Our target was the CI repressor from Acetobacter, possibly a single domain of it. Its site was a patch of helices and loops where hydrophobic side chains lay among charged ones.

Here is the target: MKTVHEIIAEMGGTRKAARLLSLPPSTVQSWKAKGRIPAERVLEIEAASGIDRACLRPDLFGDEQKVNEGIAA

And here is the starting binder, a 116-residue nanobody: EVQLVESGGGLVQAGGSLRLFCAASGFTIIGAWIAWLRQAPGKRREWVALILSDGGTTYADSVKDRFTISRDNAKNTVSLQMNSLKPEDTAIYFCARDDDDGTLLWGQGTQVTVSS

Nothing was measured: all structures and effects on binding are a prediction model's guesses, presumably reasonable ones. Numbering runs sequentially along each chain, without an antibody scheme.

At the start, the binder's W47 lay against the target's L60 and F61, and the binder's R44 paired with the target's D63. Each trial edited the parent, meaning the best design so far, and edits were carried forward only when they improved on it.

Trial 1 made two CDR3 edits, G102→S and L104→W. The glycine had grazed the target's R36 and R57, and the leucine had rested on its D59. Predicted affinity was about the same. In a shifted pose, the serine hydrogen-bonded to R36 and the tryptophan to D59, but such bonds may only have replaced bonds to water.

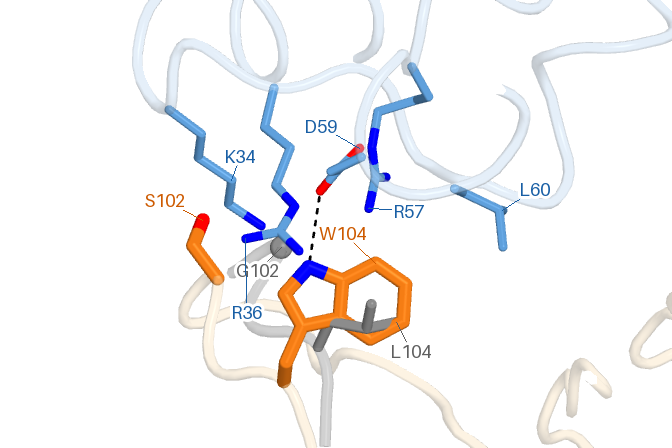
G102→S and L104→W near target R36, D59 and L60, with old side chains gray, new ones orange and target residues blue. In every panel, a dashed line is a polar contact in that particular model; some don't hold up in repeat predictions, and the text doesn't count them.

Trial 2 combined W33→Y in CDR1 with D101→W in CDR3. W33 had covered the target's A39, E40 and L60, while D101 had brushed its K34. The pair was predicted to be tolerated, without gain. The pose moved, yet the tyrosine kept the same neighbors and the new tryptophan hardly reached target R36, so probably little extra surface was buried.

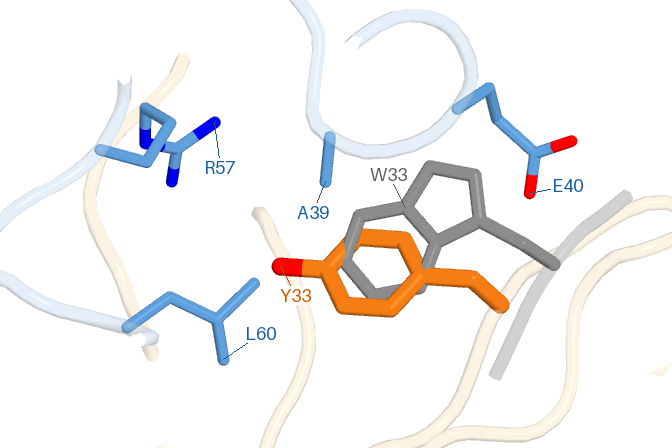
W33→Y beside target A39, E40 and L60.

Trial 3 paired W33→Y, over that same patch, with D98→R in CDR3. The aspartate had formed a salt bridge with target R57 and a hydrogen bond to the backbone of target A39. This variant was predicted to bind more weakly. It could not be placed reliably; plausibly, arginine was repelled by R57.

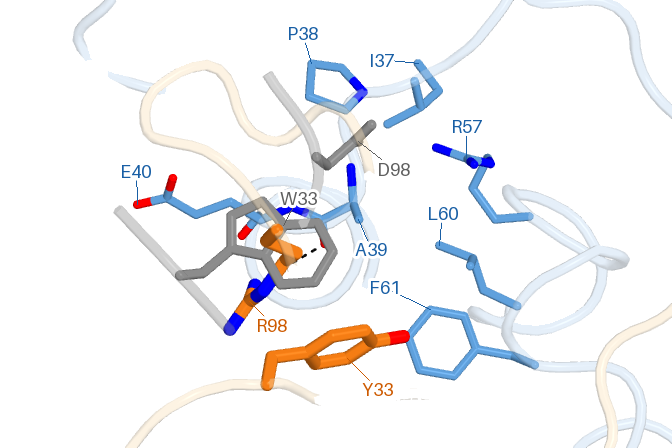
D98→R and W33→Y with target A39, E40 and R57.

Trial 4 tried D98→E at that salt bridge, with D100→F at a CDR3 position lacking any steady contact. Predicted affinity hardly moved. Despite a shifted pose, glutamate kept both of the aspartate's interactions, suggesting that charge mattered more than length. The phenylalanine found no lasting partner.

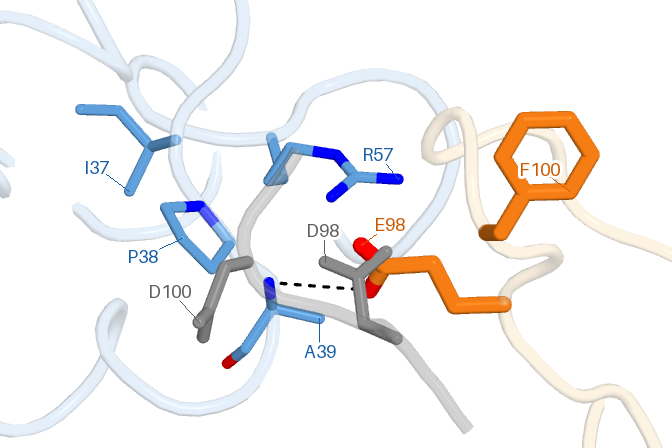
D98→E and D100→F with target A39 and R57.

In trial 5, the edits were L52→H in CDR2, where leucine had skimmed target E40 and L43, and D98→W, at the link to target A39 and R57. Predicted affinity was lower. No dependable pose emerged, though losing the acid was a likely contributor.

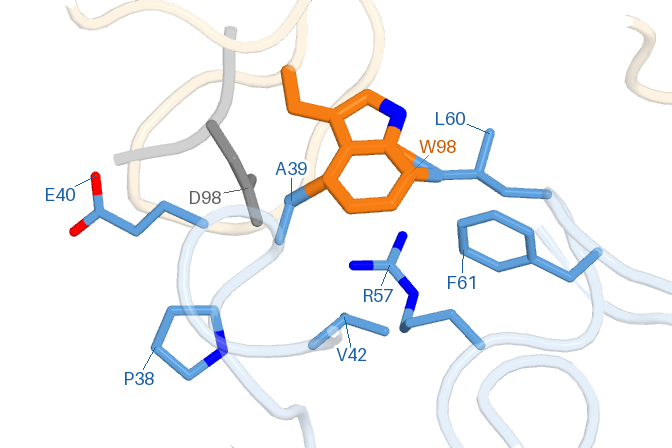
D98→W among target A39, R57 and L60.

Trial 6 returned to D98→E, opposite target R57, now with D100→P at the unengaged position. The variant was predicted to bind about as tightly as the parent. The pose shifted, and proline just brushed target K34. Glutamate again held target A39 and R57, which presumably preserved the fit.

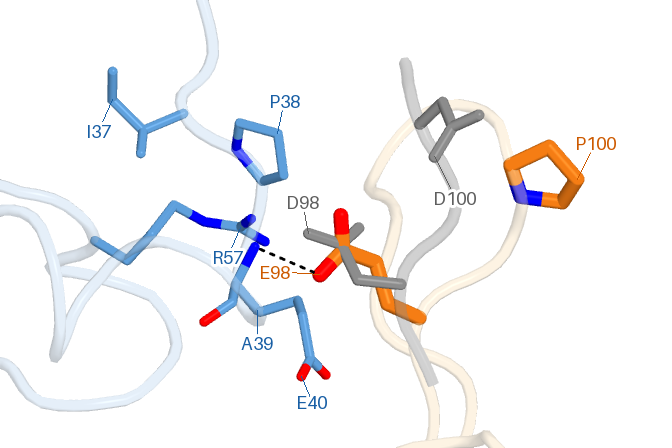
D98→E and D100→P near target P38, A39 and R57.

Trial 7 brought W33→F and G102→Y. The tryptophan had lain on target A39, E40 and L60, and the glycine had scarcely met target R36 and R57. This design was predicted to bind far more tightly, and became the parent. In a shifted pose, F33 kept the old contacts, while Y102 nestled against target W31, K34, R36, I37 and P38 and made backbone hydrogen bonds to R36 and R57. The ring probably covered surface that glycine had left bare, although the edits were not tested separately.

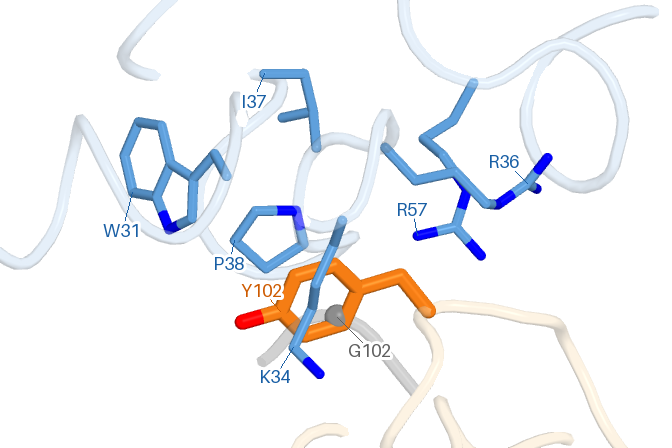
G102→Y with target W31, K34, R36, I37 and P38.

Trial 8 joined G56→R, at a CDR2 position with no steady contact, to Y102→G, at the ring lying against target W31 and its neighbors. Predicted affinity fell. Glycine retained the backbone hydrogen bonds and the arginine engaged nothing consistently, pointing to the ring's lost packing as the likely cause.

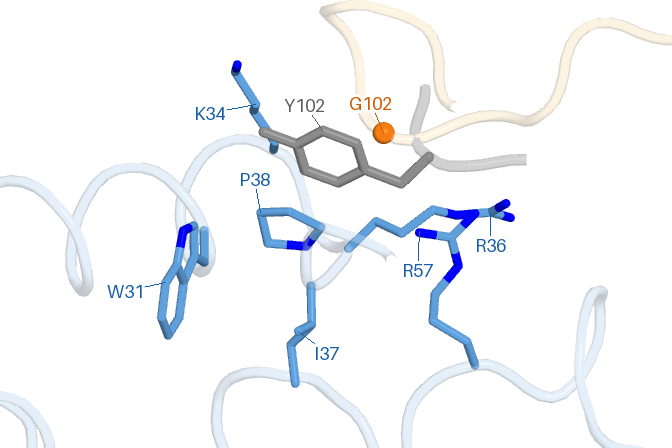
Y102→G beside target W31, R36, P38 and R57.

Trial 9 made F33→P, where the ring had covered target A39, E40 and L60, and D98→I, where the acid had held target A39 and R57. The combination was predicted to be severely damaging. There was no trustworthy pose, but isoleucine cannot form a salt bridge, and proline may have distorted CDR1.

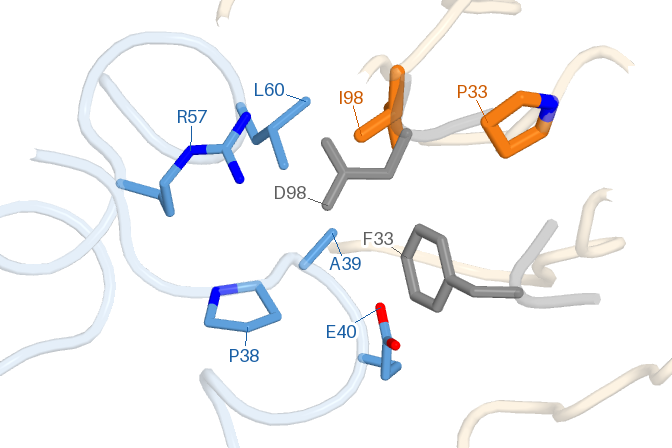
D98→I and F33→P with target A39, R57 and L60.

Trial 10 introduced S53→G in CDR2 and T103→I in CDR3. The serine had hydrogen-bonded to target E40, and the threonine had lightly touched target R36, R57 and D59. Predicted affinity was higher, so both edits were kept. G53 had no steady contact here, but I103 leaned on target R36 and I71, and binder L105 also reached I71. The added nonpolar contact may have outweighed the lost hydrogen bonds.

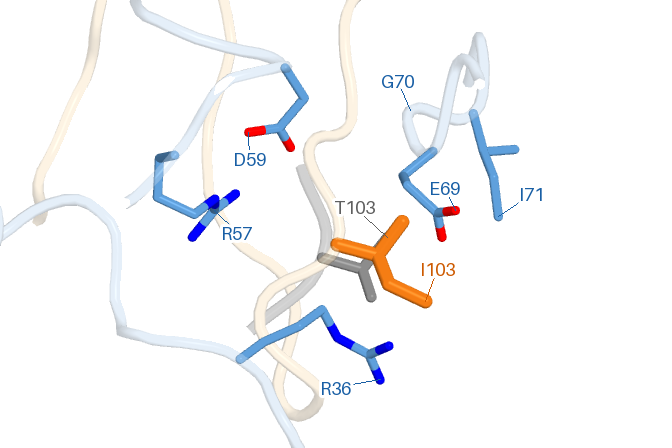
T103→I near target R36 and I71.

In trial 11, A35→G changed a CDR1 alanine that had grazed target L60, and L105→W changed the CDR3 leucine on target I71. The variant was predicted to bind far more weakly. Without a reliable pose, the cause stayed open: tryptophan might have been too bulky, or glycine might have loosened the fold.

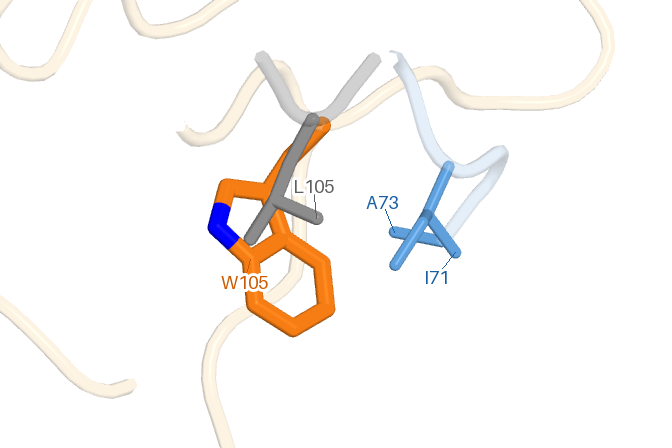
L105→W with target I71 and A73.

Trial 12 tested L52→M and L105→P, whose leucines had rested on target E40 and I71, respectively. Predicted affinity was much lower. No convincing complex was modelled; perhaps proline forced an unsuitable bend on CDR3, though the methionine could not be cleared.

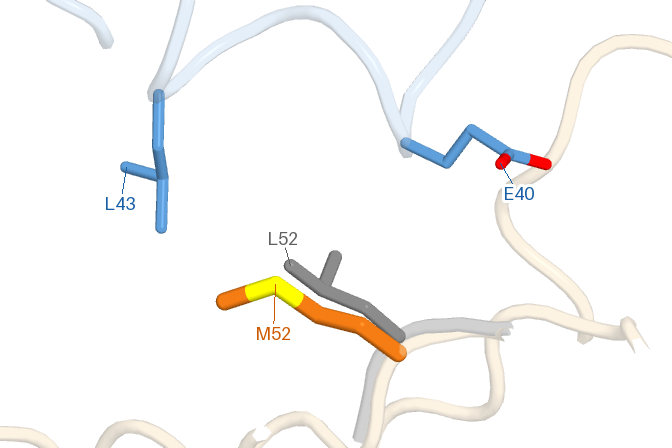
L52→M beside target E40 and L43.

Trial 13 combined F33→W, on the target's A39, E40 and L60, with D98→W, at the bridge to its R57. These edits were predicted to be highly damaging. The pose was uncertain, but since the starting design had accommodated W33, suspicion fell mainly on replacing the acid.

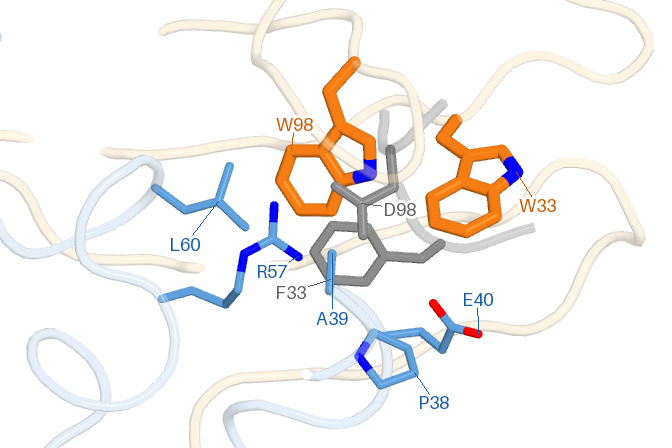
D98→W and F33→W among target A39, E40, R57 and L60.

Trial 14 made G56→I and T58→D in CDR2. The glycine had lacked a steady partner, and the threonine had sat against target L43. The pair was predicted to be advantageous and entered the parent. D58 kept the L43 contact and added a salt bridge to target R53, a plausible source of the gain, even though binder D54 now lay near the like-charged target E40. I56 made no steady contact, so its contribution was unclear.

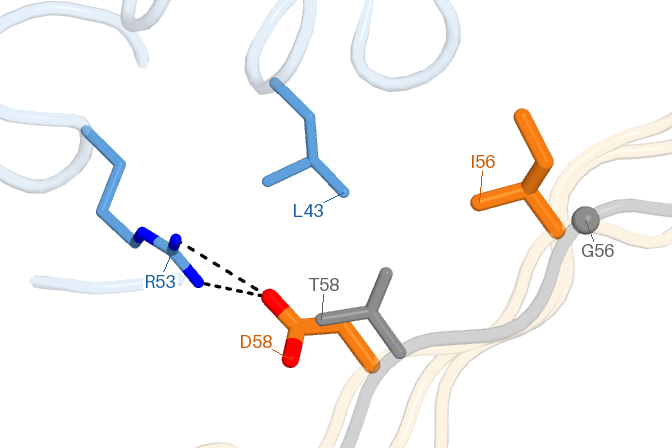
T58→D and G56→I with target L43 and R53.

Trial 15 tried Y102→F, at the ring beside target W31 and P38, and I103→H, where isoleucine had leaned on target R36. Predicted affinity was essentially unchanged. Phenylalanine reproduced the tyrosine's contacts, suggesting the hydroxyl was dispensable, while histidine stayed against R36 and hydrogen-bonded to it.

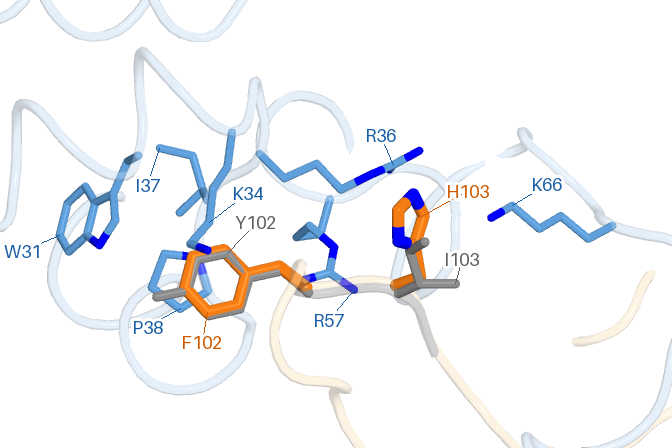
Y102→F and I103→H near target W31, R36 and P38.

Trial 16 paired G53→D with I103→L. In this parent, the glycine had made a backbone hydrogen bond to target E40, and the isoleucine had contacted target R36. The variant was predicted to bind more weakly. D53 kept the bond but put a negative charge beside E40. L103 still met R36, yet binder L105 and W106 lost contacts with target G70 and I71. Either repulsion or that loosening could have been responsible.

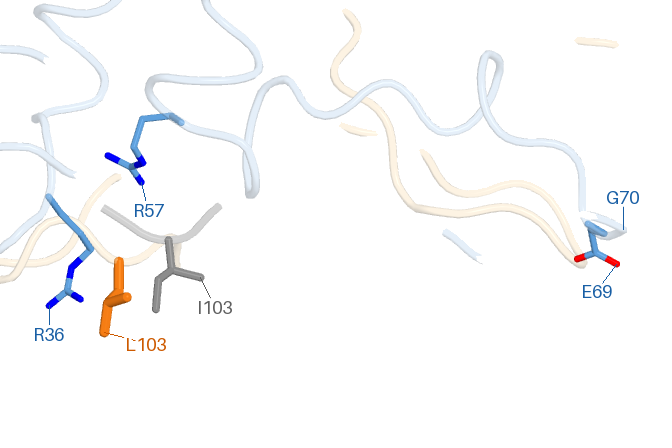
I103→L with target R36, E69 and G70.

Trial 17 made A35→L, where alanine had only just reached target L60, and I103→V, at the contact with target R36. Predicted affinity dropped sharply. Valine stayed on R36 and L35 pressed against target L60 and F61, but the pose shifted: binder F33 left L60, and binder L52 and G53 lost their hold on target E40. The larger residue at 35 may have wedged the surfaces out of register.

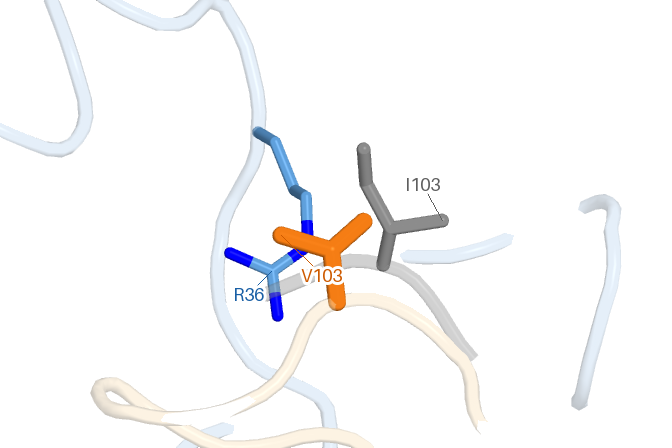
I103→V beside target R36.

The best design was therefore that of trial 14, carrying W33→F, S53→G, G56→I, T58→D, G102→Y and T103→I. It was predicted to bind far more tightly than the start, with moderate confidence in the modelled interface.

Here is its sequence: EVQLVESGGGLVQAGGSLRLFCAASGFTIIGAFIAWLRQAPGKRREWVALILGDGITDYADSVKDRFTISRDNAKNTVSLQMNSLKPEDTAIYFCARDDDDYILLWGQGTQVTVSS

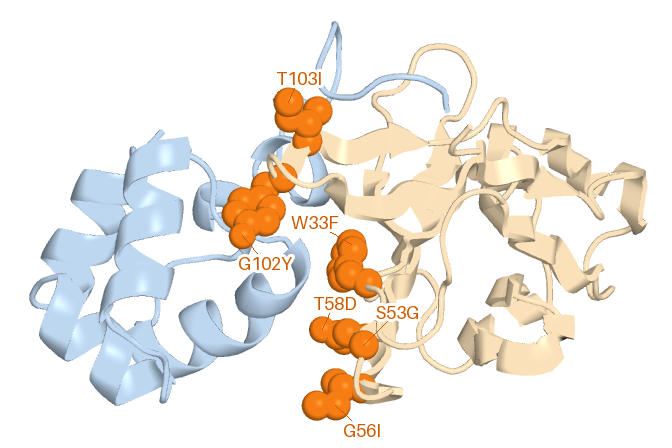
The whole final complex, with the target pale blue, the binder pale orange and side chains differing from the start as orange spheres.

So what did this target want? The predictions favored an acid at binder position 98, aspartate or glutamate, facing target R57 and the A39 backbone. They favored aromatic rings at binder 102, tyrosine or phenylalanine against target W31 through P38, and at binder 33, over target A39, E40 and L60. With less certain individual credit, they favored aspartate at binder 58 for target R53, and isoleucine or histidine at 103 for target R36. Around these, binder W47 and L50 covered target F61, while binder L104 through W106 held the target's tail around I71.

The predictions disfavored variants that removed the acid at 98 or the ring at 102, put an acid at 53 beside target E40, swapped the binder's A35 for glycine or leucine, or replaced its L105 with tryptophan or proline. Because every edit came with a partner, each of those warnings remains an inference.